The starting design was a 65-residue minibinder that lay with its first and third helices against NAD-dependent protein deacetylase 2 from Geobacillus kaustophilus. Nothing here was measured: structures and binding effects alike were computational predictions.

Target sequence: MDQIRQLAQWIKEANTIAVLTGAGMSTESGIPDFRSENGLYAQEDNVEYYLSEYYYKKDPVDFWRRFKRMFSLKMMGGFAPNDGHRFLRWLEEMGKTVTILTQNIDGLHTKAGSTNVIELHGTLQTATCPSCGNKYDLSFINRHEVPRCEKCQTIVKPDVVLFGGLVPRMEEAFAAAAASDLLLAMGTSLEVAPVNQIPFYVAAESPATRKVLINKTATRMDGMFDLVIYGGIGKTVASVRKQIQAE

Starting binder sequence: SNNTPVWRKQKGYLIEILKRLAKKYSGDNRKEVLRLIEEMSASDADIDELEDMVADIFKRLLARQ

This is the structural model for those sequences.
């Protein structure tokens, strides 16, 4: 309860909030944490090789068959935002400047109506022709075993960051986090570089920025945060919202 | 080998973080950060090890406040 009141107070004081989100943000929507022990990555041999830039270039046909299986793409269009996603939209509706820096590829922040979302690992929602740049949505992707550009006939590339690929907009993400009054990390183990380096950057560049972690379990990075709340995302944000609204 | 374009980019971010950190300190605390920058610059360690070194210096500096 004291942690909830403290976070509510820091949110009320903040004008700008940067929010770092990971797989734990979306598990309440029914999307598995693919990296977890029970996730699809754990059920596949050599995931880092088969979901790599190298393998996409080497055998894009087999890449797509594996990619579709590993991410269950037929089902991805049916998931809805949860209370965690709606809470961040609600903060924006309350007048906060909210920038979401997400490791998630499910598109649910945007679907919840958040207007400033940096998808650091890309998205499952689209693929791009490497020859002409035409984009194709998930419906198109799901209609074809191996999707090809309608103009170029080139096998399209999913818009996710593959192993061996650089994270796009990383410098923008560092800057947005360091410019904020509050950095809120939600549902992330902070194990995947370079996105997990954001708390280091903020601590070095803007030490006055308060840093809060909401996660179900402990992380190696807990010591970088001014406040760590262990708990489910939906329950935690519901309590914080109640606290903010009670005044 | 750890020396890939991705690893070099990620290591570069950590070094930039430490340079910004060094600017916030003086005396022995700054010197300690500068020594870490030299050590990391020469290191071929994987990213997880480099991140642990950075987390450790933050922990040590915060404990002195």

The binder's Leu14, Ile17, Val54, Ala55 and Phe58 gathered around target Phe200, forming a hydrophobic centre. Binder Tyr13 nestled among target Met170, Phe174 and Pro194 and hydrogen-bonded to Glu171. Salt bridges joined binder Lys9, Arg20 and Asp52 to target Glu171, Glu205 and Arg220, respectively. Each candidate was made from, and compared with, the best design so far, called the template.

Q10Y with L34E was predicted to render the binder far less potent at binding the target. Gln10, in helix 1, had touched target Pro194 and hydrogen-bonded to the backbone of Ala193, while Leu34, in helix 2, had no lasting target contact. The candidate could not be placed reliably, and neither edit could be blamed alone.

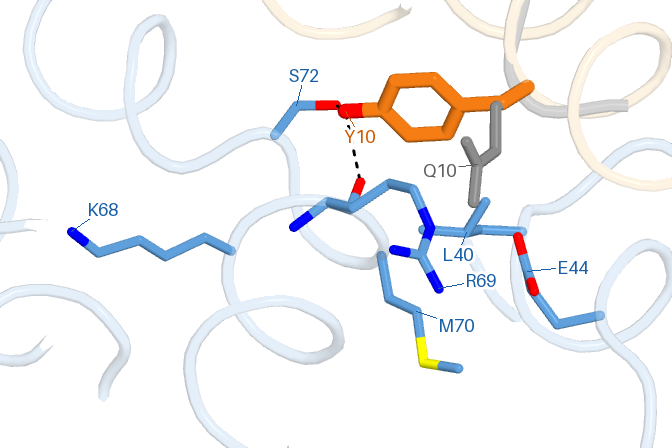
Q10Y, with the old binder laid onto the new pose, showing the old side chain in gray, the new in orange, and target residues including Leu40, Glu44 and Arg69 in blue. Throughout, dashed lines are the polar contacts of just the one model drawn; the text follows the consensus of the predictions, so the two can differ.

Under Q10E alone, predicted affinity fell sharply, again without a dependable pose. Glutamate resembles glutamine in shape, but its charged side chain cannot donate a hydrogen bond. The site beside target Ala193 therefore seemed to prefer a neutral amide.

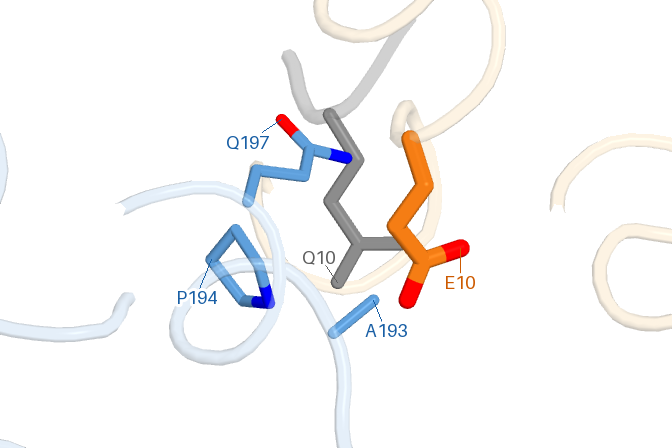
Q10E beside target Ala193, Pro194 and Gln197.

K24R was computed to bind more tightly and became the template. In helix 1, lysine had only grazed target Ala204, Glu205 and Pro207, whereas arginine rested against Ala204 and Pro207. Its longer reach and flat guanidinium group plausibly covered this edge better.

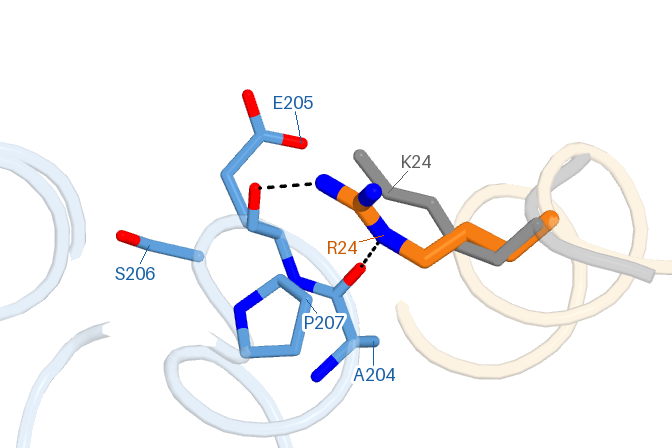
K24R beside target Ala204, Glu205, Ser206 and Pro207.

The predicted outcome of S26E was no real change in binding, so the template stayed. Neither residue at this binder loop position engaged the target steadily. Elsewhere, binder Val6 gained contact with target Gly165, and binder Gln10 lost its hydrogen bond, suggesting that this bond alone did not explain glutamine's value.

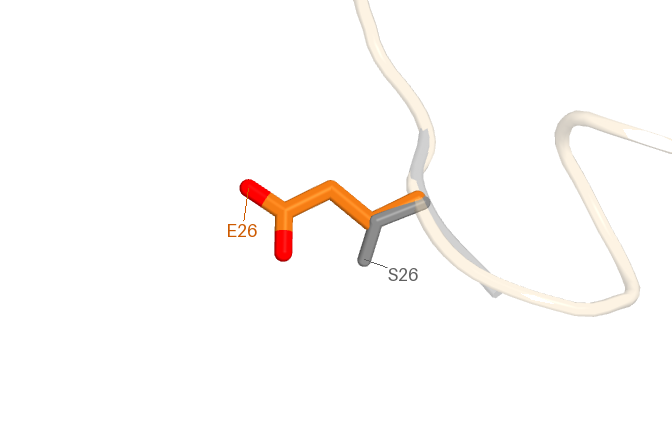
S26E, with no target residue near enough to draw.

I17M with R20M was expected to make the binder far weaker and was discarded. In helix 1, Ile17 had leaned on target Phe200 and Tyr201, while Arg20 had met Tyr201 and paired with Glu205. Methionine could not supply that salt bridge, a possible cause, but the edits were not separated and no trustworthy pose emerged.

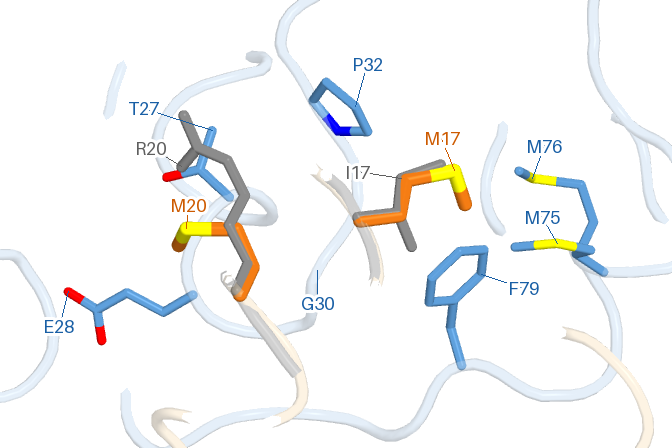
I17M and R20M, with the old binder overlaid on the new pose, near target Thr27, Glu28, Met75 and Phe79.

Under R24T, modelled affinity dropped steeply, and arginine stayed. The binder's placement became uncertain. Short, branched threonine presumably could not span the distance to target Ala204 and Pro207, which even lysine had brushed.

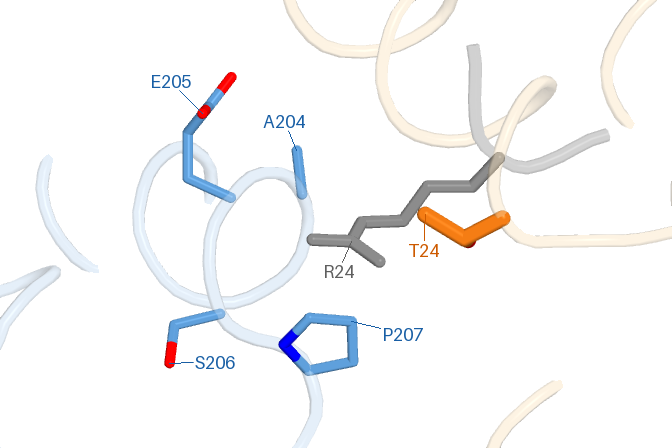
R24T with target Ala204, Glu205, Ser206 and Pro207.

Y13F with F58I was flagged in the predictions as probably far looser than the template. The first edit removed the hydroxyl that bonded to target Glu171. The second took from helix 3 a ring that had lain against target Phe200, Ala203, Ala204 and Met224. Either loss might have mattered, and the new pose was too uncertain to interpret.

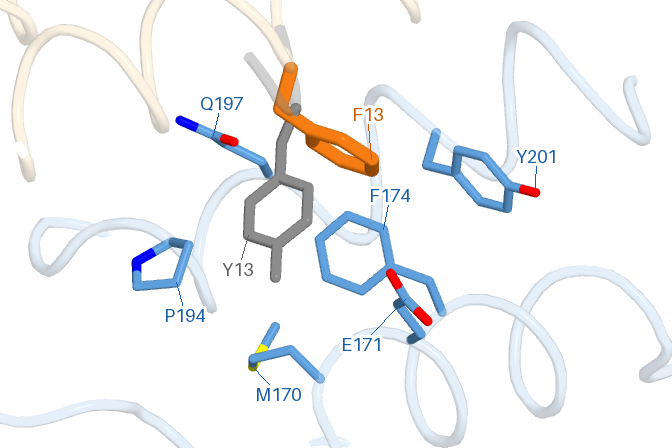
Y13F among target Met170, Glu171, Phe174 and Pro194.

The computed outcome of D48R was a gain in binding, and the edit entered the template. Asp48, in helix 3, had scarcely reached target Glu191 and Arg220. Arginine formed a salt bridge with the former and lay against the latter. The new pairing and packing apparently outweighed the repulsion between neighbouring positive charges.

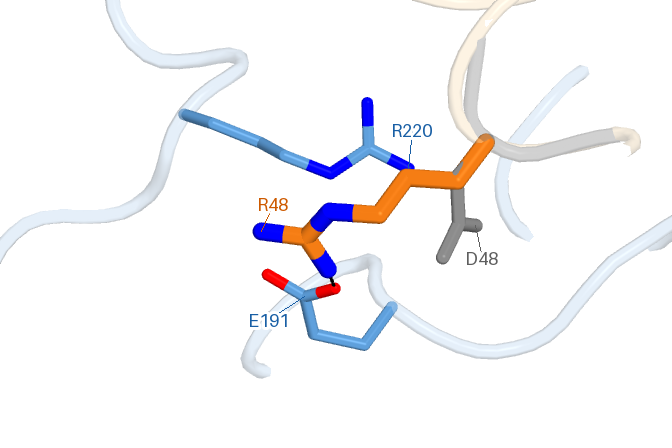
D48R with target Glu191 and Arg220.

R24Q with K59M was predicted to leave the binder about equally potent and was not kept. Gln24 still touched target Pro207 and hydrogen-bonded to the backbone of Ala204. In helix 3, Met59 reached target Gly223, where lysine had made no stable contact. Binder Arg20 also replaced Leu21 against target Ala204. Position 24 thus seemed to need reach more than charge, although Met59 could have masked a loss.

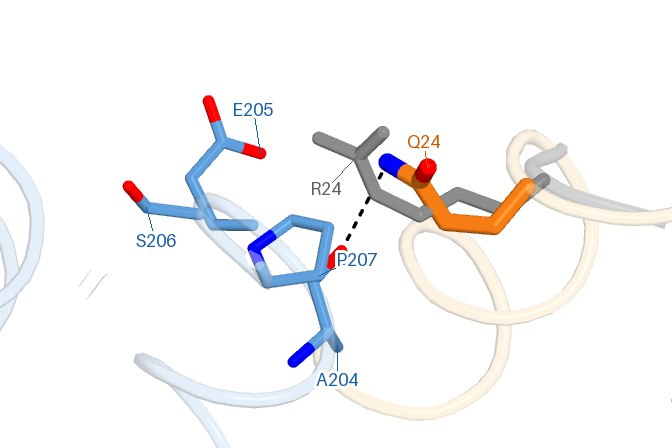
R24Q near target Ala204, Glu205, Ser206 and Pro207.

Under P5I, predicted affinity went down, and proline was retained. Both residues merely skimmed target Leu166, but binder Lys9 and Tyr13 lost their polar links to target Glu171. Binder Arg48 traded packing on target Arg220 for a backbone hydrogen bond and approached the like-charged target Arg35. Proline often suits the start of a helix, and here it may have helped position helix 1.

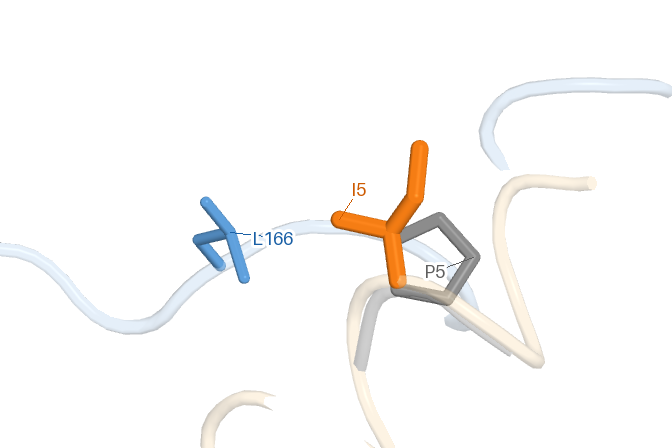
P5I beside target Leu166.

I17V with F58M was modelled as looser than the template and was set aside. Val17 still met target Phe200 and Tyr201, and Met58 kept the partners of the phenylalanine it replaced. However, binder Leu14 left target Phe200, and the polar links to target Glu171 again disappeared. A smaller side chain at one site and a more flexible one at the other may have changed how the helices sat.

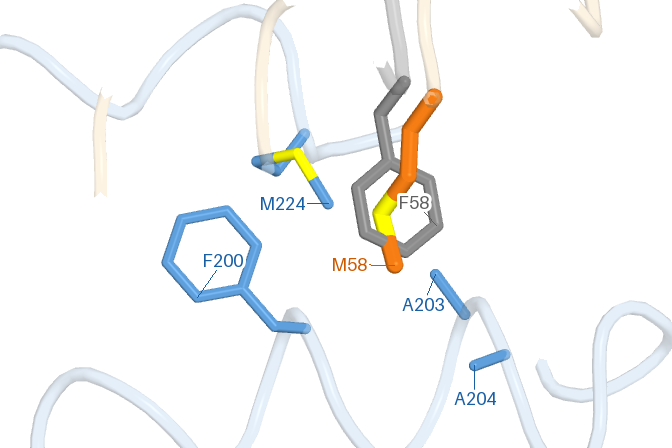
F58M among target Phe200, Ala203, Ala204 and Met224.

The expected outcome of V54L was essentially unchanged binding, so valine stayed. Either side chain reached target Phe200 from helix 3. Binder Val6 gained target Leu166, while binder Leu14 lost target Phe200 and both the Gln10 hydrogen bond and the Ile47 contact with target Ala193 lapsed. The contacts did not explain why these losses cost so little.

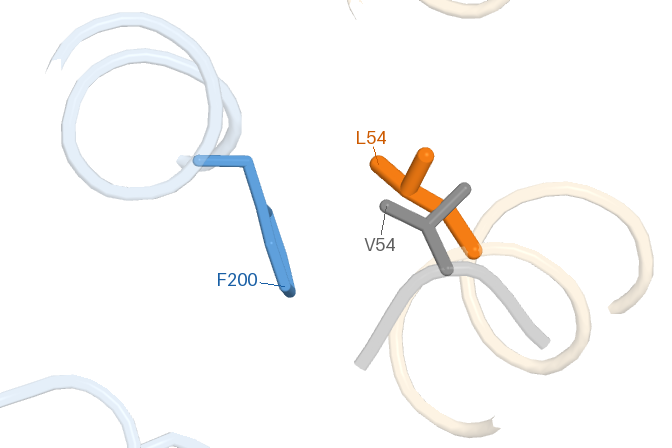
V54L beside target Phe200.

A55Y with K59Q was predicted to render the binder slightly more potent, and both edits joined the template. Ala55 had touched only target Phe200. Tyrosine kept that contact and extended to target Met221, Gly223 and Met224, hydrogen-bonding to the backbone of Gly223. Binder Gln59, unlike lysine, also bonded to that backbone. Glycine leaves its main chain accessible, which probably suited these polar groups, though neither edit could take the credit alone.

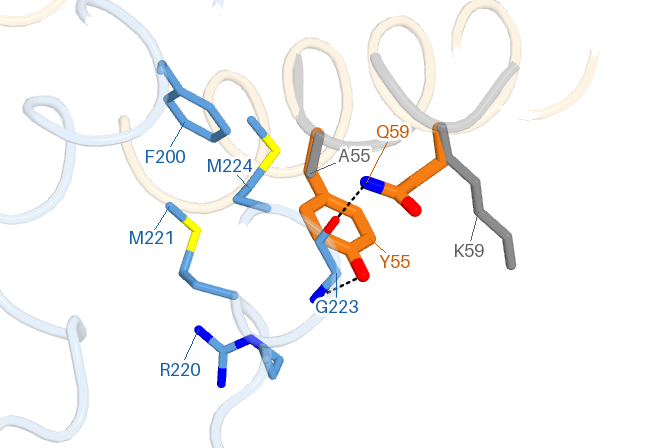
A55Y and K59Q with target Phe200, Arg220, Met221, Gly223 and Met224.

Under Y13L with R20Y, computed affinity fell far below the template's, and no reliable pose was found. Leucine could not reproduce the hydrogen bond to target Glu171, nor tyrosine the salt bridge to target Glu205. Helix 1 had plausibly lost anchoring at both sites.

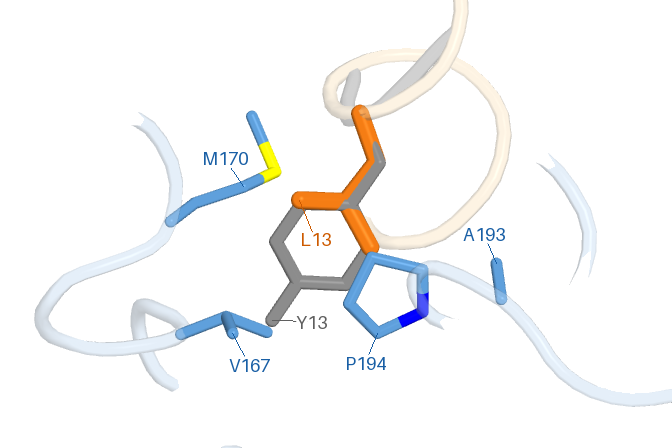
Y13L, with the old binder superimposed on the new pose, near target Val167, Met170, Ala193 and Pro194.

Y13V alone was predicted to bind more loosely and was not adopted. Of tyrosine's target partners, valine retained only Phe174. Binder Val6 lost target Gly164, and binder Lys9 lost target Leu166 and Glu171. New polar links from binder Arg48 and Glu51 to target Arg220 apparently did not compensate for the underfilled site.

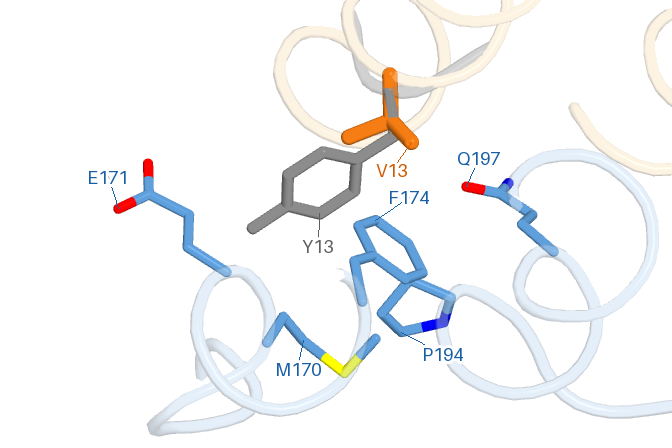
Y13V among target Met170, Glu171, Phe174, Pro194 and Gln197.

The best design overall carried K24R, D48R, A55Y and K59Q. It had a confidently modelled interface and was predicted to bind far better than the start.

Final binder sequence: SNNTPVWRKQKGYLIEILKRLAKRYSGDNRKEVLRLIEEMSASDADIRELEDMVYDIFQRLLARQ

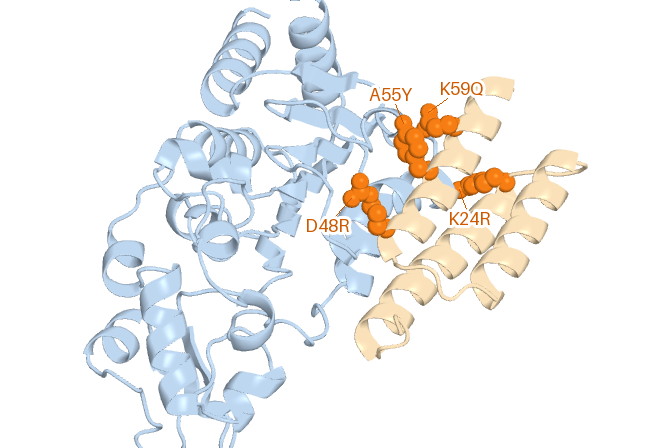
The final complex, with the target pale blue, the binder pale orange, and side chains that differ from the start as orange spheres.

The predictions favored a binder that enclosed target Phe200 with Leu14, Ile17, Phe58 and valine or leucine at position 54. Along helix 1, they favored Pro5, a neutral amide at position 10, Lys9 and Tyr13 facing target Glu171, Arg20 facing target Glu205, and a long side chain at position 24. Along helix 3, they favored Arg48 opposite target Glu191 and, modestly, Tyr55 with Gln59 at the backbone of target Gly223. The binder changes to avoid were isoleucine at position 5, an acid at 10, and short, branched residues at 13 or 24. Replacing Ile17, Arg20 or Phe58 also looked risky, although that evidence came only from paired edits.